A helical leucine, just past a pair of glutamates, was the most distinctive residue of the site examined on the target, a bacterial PhnO-related protein. The target sequence was: MQNFIVYGHCDKGIKFRPSDWTERLVNTHTTTQQSKQCVHVFNINGIKGIKVKTCLEETNLVLLNQILDFATSNNLVIKYIGRYDEKSD

The binder was a nanobody (VHH), which started as: EVQLVESGGGLVKPGGSLRLSCAASGFTFSDNNMFWFRQAPGKEREFVSAISISGNTQYADSVKGRFTISRDNAKNSLYLQMNSLRAEDTAVYYCVTYVRINGRYREYWGQGTLVTVSS

Structure prediction before any mutation:
């Protein structure tokens, strides 16, 4: 598995409407202190996203699969990190 | 078609043990993380345990040290060994996975198997 980013817009650029989707997804009932360092919420120009580090697979597998399910079910853009597109929060 | 069929539930006294099984079909079992969830009467579903494709395990705090998740990829089977059972472990236990089909992850649940812990 690679680090990846989920963006709050679809392939056509349409913004995903619930403005707090990142907080609702990351802060639901399963987030632990150990897993918090593996998931970063960000906001760039009003588009929220979640950066997911590979350590999440080892610390909170439920949250990892919930993020992937949410992202693909809502057609959100997923980018795998390996170049200048990577951002540190 | 993805199918998950749990078995091994039953009535057991506090302090007893049960072993749950989940037979999986319709997807490549060894390529998927596997999960146990449970739902007690009148409560929401809650996470119990997970096992990754590499064999790494995770447990809810309420079951750590008492429950052991395992998988047998040759038999397409997931297991949950439950020891030192308590009344609060009474629930329907579900086998759960996320399968990527046509670029989308889809969540699949078995029918559940009832575990009753009662004196």
């Amino acid at each position: 598995m690679q680090n990846f980013i989920v963006y709050g817009h679809c392939d056509k650029g349409i913004k995903f409407r619930p403005s707090d989707w990142t907080e609702r997804l990351v802060n639901t009932h399963t987030t632990t202190q150990q897993s918090k360092q593996c998931v970063h919420v960000f906001n760039i120009n009003g588009i929220k996203g979640i950066k997911v580090k590979t350590c999440l697979e080892e610390t909170n597998l439920v949250l990892l699969n919930q993020i992937l399910d949410f992202a693909t079910s809502n057609n959100l853009v997923i980018k795998y990190i390996g170049r200048y597109d990577e951002k540190s929060d | 078609e993805v199918q998950l069929v749990e078995s091994g539930g039953g009535l057991v006294k506090p302090g007893g043990s049960l072993r749950l099984s989940c037979a999986a079909s319709g997807f490549t079992f060894s390529d998927n993380n596997m999960f146990w969830f449970r739902q007690a009467p009148g409560k929401e579903r809650e996470f119990v345990s997970a096992i990754s494709i590499s064999g790494n395990t995770q447990y809810a705090d309420s079951v750590k040290g008492r429950f052991t998740i395992s998988r047998d990829n040759a038999k397409n089977s997931l297991y949950l060994q439950m020891n030192s059972l308590r009344a609060e472990d009474t629930a329907v236990y579900y086998c759960v996975t996320y399968v990527r089909i046509n670029g989308r992850y889809r969540e699949y649940w078995g029918q559940g198997t009832l575990v009753t812990v009662s004196s």

Residues were numbered sequentially along each chain, not by an antibody scheme, and all substitutions were in the binder. Every structure, gain and loss described here was a computational estimate, not a measurement.

The first candidate combined N33->Y in CDR1 with Y98->S in CDR3. Neither original residue had assignable contacts, because the starting design could not be placed reliably on the target. Under these substitutions, predicted binding was worse. The variant had no dependable placement either, so contacts could not explain the decline.

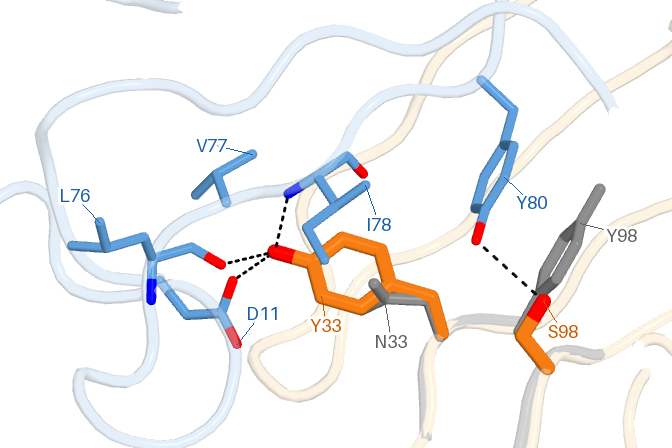
N33->Y and Y98->S near target D11, I78 and Y80, with the old binder laid onto the new pose, old side chains in gray, new ones in orange and target residues in blue. Throughout, dashed lines are the polar contacts of just the one model drawn; the text follows the consensus of the predictions, so the two can differ.

The next candidate made I53->P and N56->Y in CDR2, again at positions without defined contacts. Relative to the running best, still the starting design, it was predicted to bind far better, and both substitutions were carried forward. P53 rested against target E57, while Y56 lay along target E58, T59 and L61 and hydrogen-bonded to the T59 backbone. Proline may have stiffened the loop while tyrosine supplied a broad, anchored surface, but this candidate did not separate their contributions.

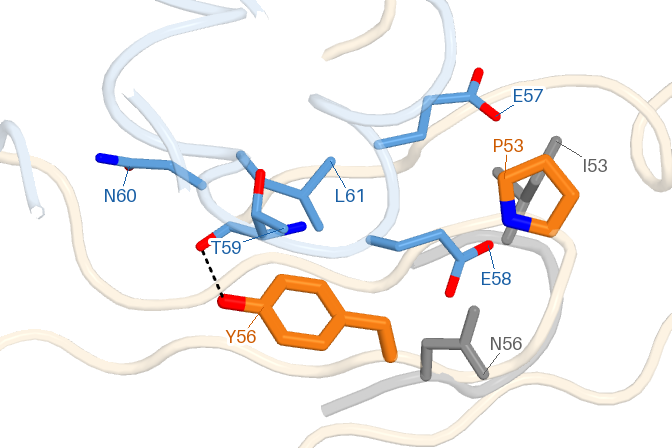
I53->P and N56->Y beside target E57 through L61.

P53->I and Y56->F then altered the proline on target E57 and the tyrosine on target E58, T59 and L61. Predicted affinity was lowered relative to the running best. I53 only grazed E57, and F56 met E57 and E58 but not T59 or L61. Binder R100 also lost its hydrogen bond to target Q2. The missing hydroxyl, a more flexible loop, or both could have been responsible.

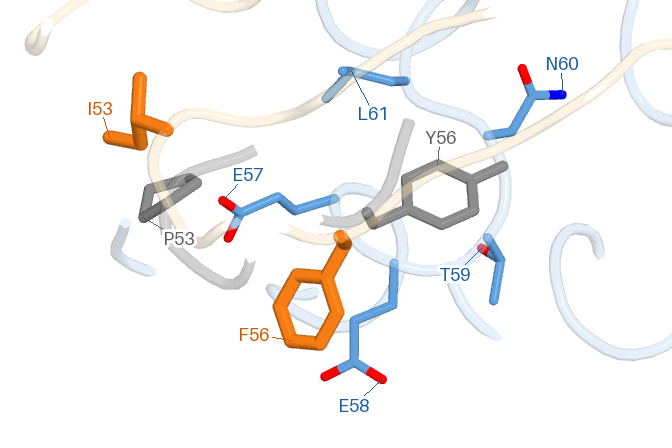
P53->I and Y56->F beside target E57 through L61.

N33->F replaced an asparagine that hydrogen-bonded to target E57 and contacted both E57 and L61. Modeling suggested that it loosened binding greatly versus the running best. No credible binding position emerged. A phenyl ring cannot donate a hydrogen bond as the amide did, which plausibly contributed.

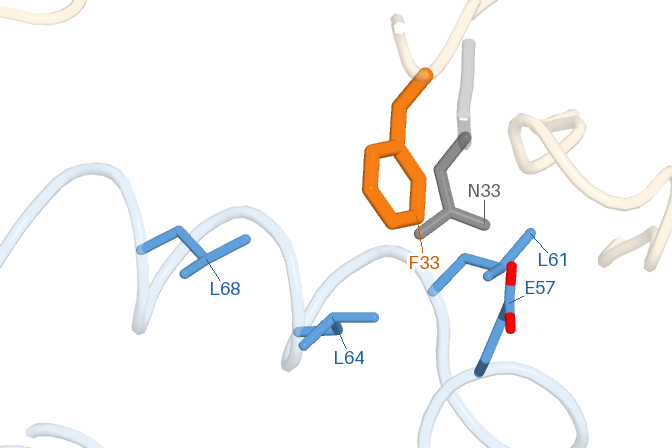
N33->F with target E57, L61, L64 and L68.

Y105->L changed a CDR3 tyrosine that lay against target F4, L68, I78 and Y80. Set against the running best, the variant was a stronger predicted binder, and the substitution was kept. L105 contacted target L68, T72 and I78. A compact aliphatic side chain may have fitted this largely hydrophobic patch between helix and strand better, even without reaching its aromatic residues.

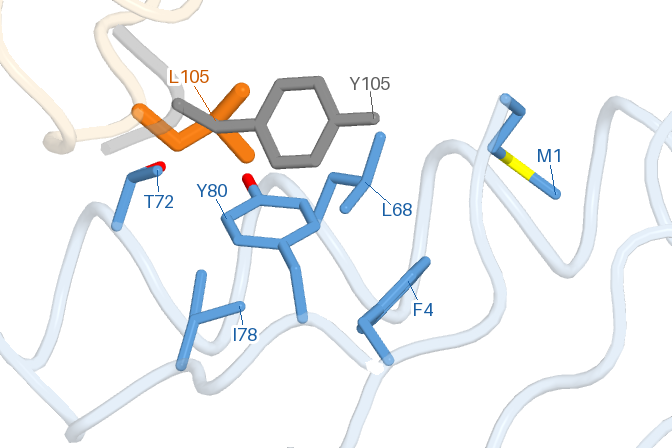
Y105->L with target F4, L68, T72, I78 and Y80.

A50->W was paired with Y56->L. A50 had touched target L61, and Y56 had covered target E58, T59 and L61. Introducing the pair was predicted to lower binding sharply, and the binder no longer docked reliably. Tryptophan may have crowded L61, and leucine could not keep the hydrogen bond to T59, but neither effect was isolated here.

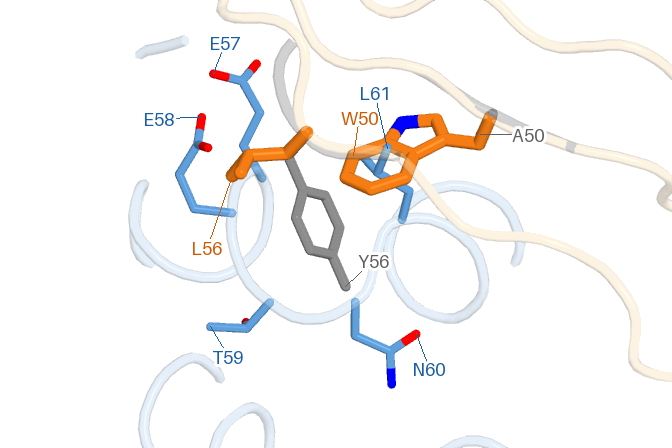
A50->W and Y56->L, laid onto the earlier design's pose, beside target E57 through L61.

Another CDR2 candidate carried S52->K and Q58->L. S52 had contacted target L61, while binder Q58 had leaned on target N60 and V62, hydrogen-bonding to N60 and the backbone of L61 and V62. Under these substitutions, computed binding was far worse, with no trustworthy complex. Leucine's side chain could not form those bonds, and lysine may have been too long and charged beside L61. Either might have sufficed.

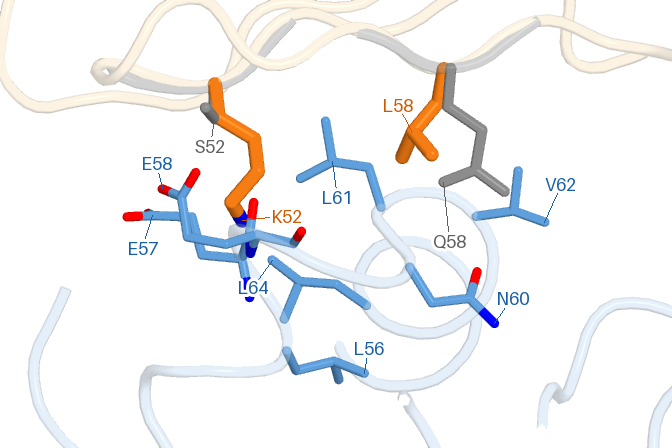
S52->K and Q58->L, laid onto the earlier design's pose, near target E57, N60, L61 and V62.

N33->F was tried again, now with L105 present and with N33 touching and hydrogen-bonding to target E57 alone. Relative to the running best, it was expected to bind far worse. Its placement was again uncertain, consistent with a need for the bond to E57.

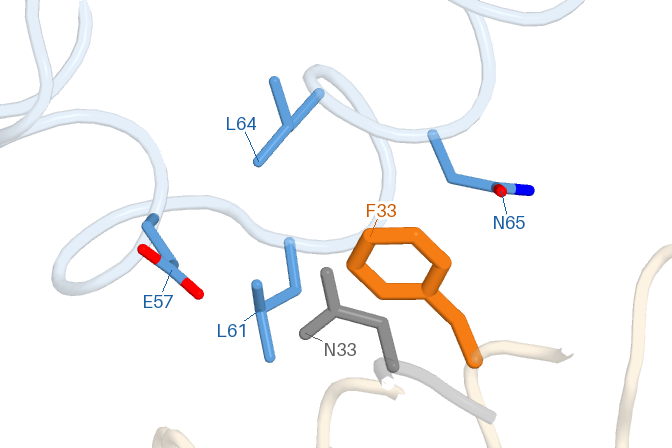
N33->F with target E57, L61, L64 and N65.

Y56->L, made alone, removed the ring from target E58, T59 and L61, along with the hydroxyl bonded to the T59 backbone. Predicted affinity was greatly lowered, and no reliable pose remained. Hydrophobicity alone was apparently insufficient here, and the earlier paired loss could have occurred without A50->W.

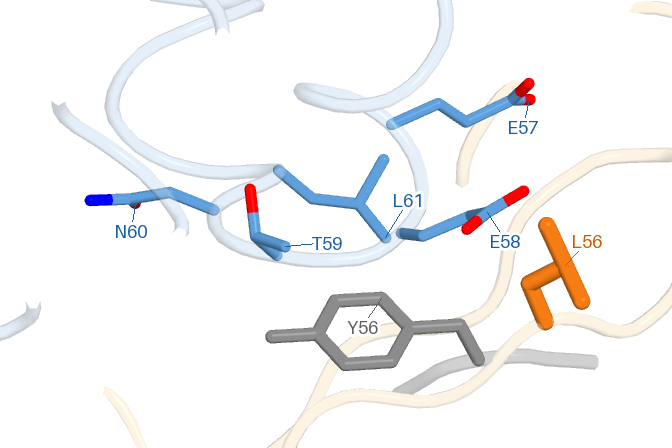
Y56->L beside target E57 through L61.

Y56->N restored the starting residue in place of the tyrosine spanning target E58, T59 and L61. Modeling suggested much looser binding than for the running best, without a settled orientation. Asparagine can hydrogen-bond but probably lacked the reach and surface of tyrosine. Because P53 was still present, the proline evidently could not hold the pose without help from position 56.

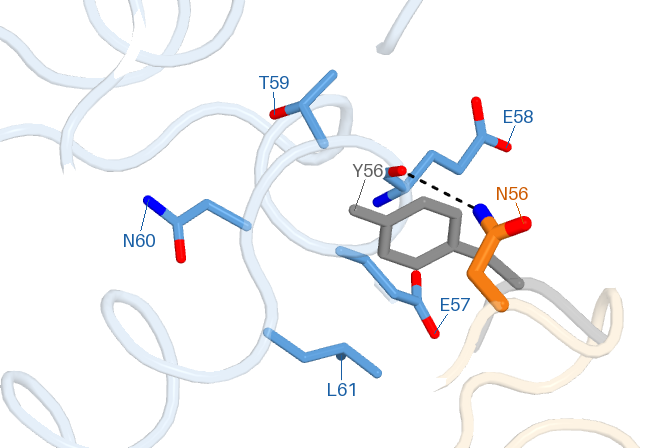
Y56->N beside target E57 through L61.

F35->D replaced a CDR1 ring that sat against target L61 and N65. Set against the running best, this variant was a far weaker predicted binder and could not be positioned with confidence. Aspartate likely removed nonpolar cover from L61 and brought a hard-to-bury charge to an already acidic surface.

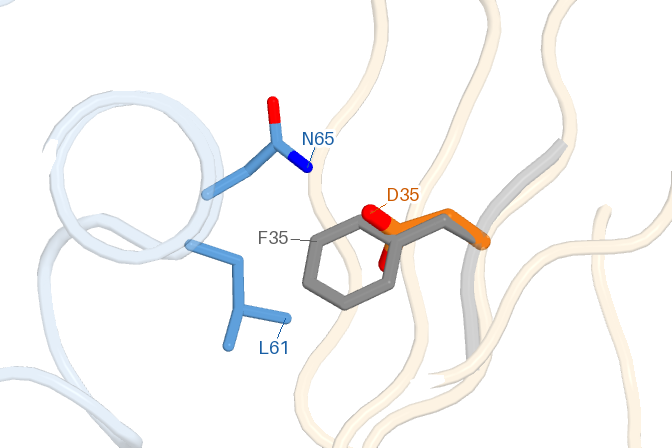
F35->D, laid onto the earlier design's pose, with target L61 and N65.

Y56->G deleted the side chain lying over target E58, T59 and L61. Introducing it was predicted to lower binding steeply, and the complex was left undefined. As with leucine and asparagine, loss of the ring and its hydroxyl was the simplest explanation.

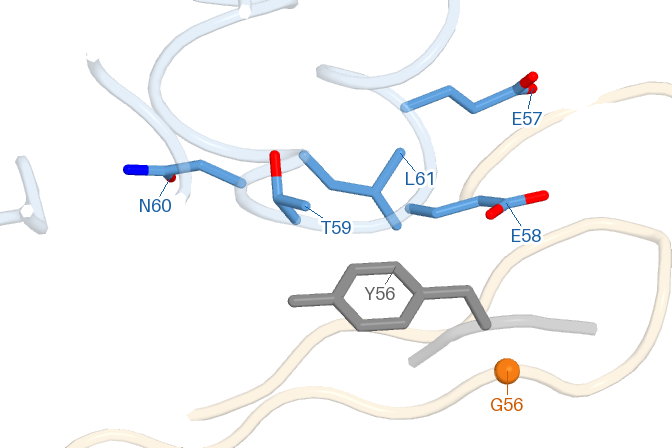
Y56->G beside target E57 through L61.

E107->Q changed a CDR3 glutamate that sat close to target D69. Under this substitution, predicted binding was better, and it joined the running best. Q107 hydrogen-bonded to D69, and binder Y98 gained contact with target N65 and a hydrogen bond to its backbone. A neutral amide of similar size probably turned repulsion between two acids into a favorable pairing, letting the loop settle against the helix.

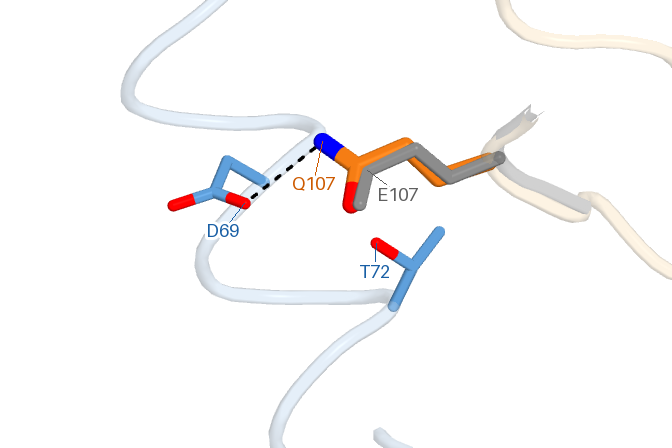
E107->Q with target D69 and T72.

S54->E replaced a CDR2 serine that hydrogen-bonded to target E58. Relative to the running best, the variant was expected to bind far worse. It had no dependable placement, likely because a small hydrogen-bond donor had become a larger acid facing target E57 and E58.

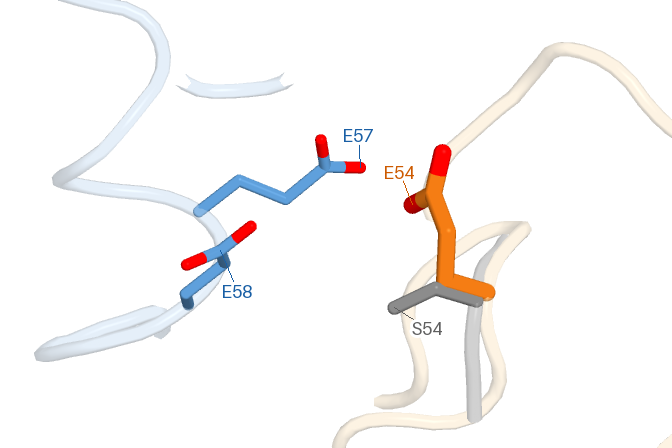
S54->E with target E57 and E58.

N33->F was revisited with Q107 present, the asparagine still touching and hydrogen-bonding to target E57. Predicted affinity was lowered relative to the running best, though less severely than before. This time a pose was obtained, with F33 against target M1, E57, L61 and L64. However, binder P53 lost contact with E57, and binder Q58 lost its contact and hydrogen bond with target N60. The added nonpolar contact apparently did not repay the missing bonds.

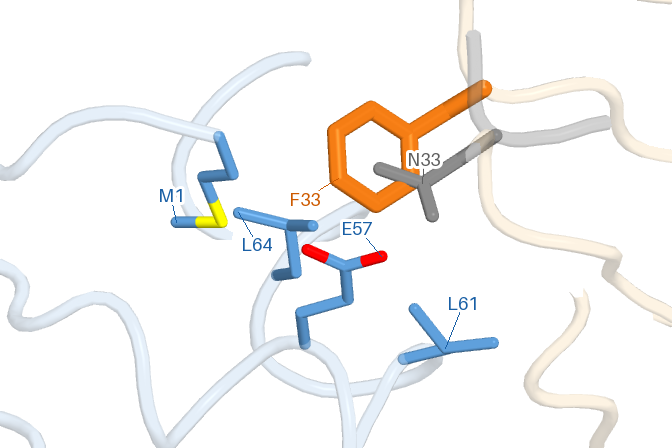
N33->F with target M1, E57, L61 and L64.

N33->V was combined with G103->W, replacing the asparagine bonded to target E57 and a CDR3 glycine that just brushed target Y80. The modeled complex suggested looser binding than for the running best. V33 contacted target E57 and L61 without the hydrogen bond, and W103 scarcely reached target D11. Binder Q58 gained contact with L61 but lost its hold on target N60, and binder F35 parted from L61. The pattern echoed N33->F, although the tryptophan's share remained unknown.

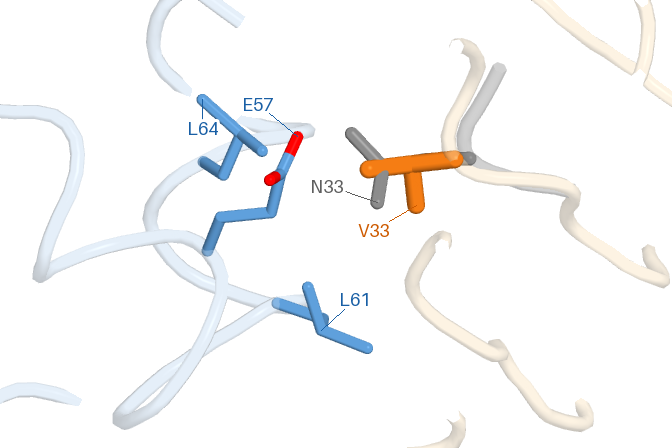
N33->V with target E57, L61 and L64.

The best design overall carried I53->P, N56->Y, Y105->L and E107->Q. It was predicted to bind far better than the start, with a confidently modeled interface. Its sequence was: EVQLVESGGGLVKPGGSLRLSCAASGFTFSDNNMFWFRQAPGKEREFVSAISPSGYTQYADSVKGRFTISRDNAKNSLYLQMNSLRAEDTAVYYCVTYVRINGRLRQYWGQGTLVTVSS

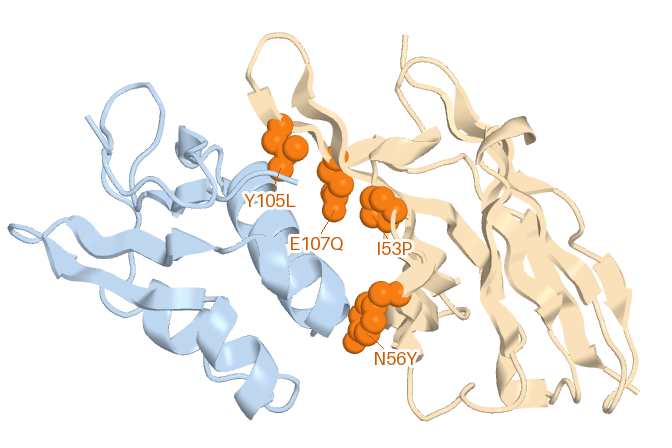
The whole final complex, with the target in pale blue, the binder in pale orange and side chains that differ from the start as orange spheres.

The predictions favored a binder that surrounded target L61 and hydrogen-bonded to its neighbors. Tyrosine at binder position 56 had the clearest support, offering a ring for packing and a hydroxyl for the target T59 backbone. Small hydrogen-bond donors, N33 and S54, suited target E57 and E58, and the nonpolar ring of F35 suited target L61. Compact A50, S52 and P53 and the amide of Q58 completed this part of the binder, although they were varied only in pairs.

In CDR3, the predictions favored leucine at 105 against target L68, T72 and I78, and a neutral amide at 107 beside target D69. Binder Y98 also lay along that helix, R100 bonded to target Q2, R104 formed a salt bridge with target D11, and framework F37 and F47 touched target N65 and V62, but none of these was tested alone. The predictions disfavored acids at binder positions 35, 54 and 107, nonpolar replacements for N33, and every tested replacement for Y56.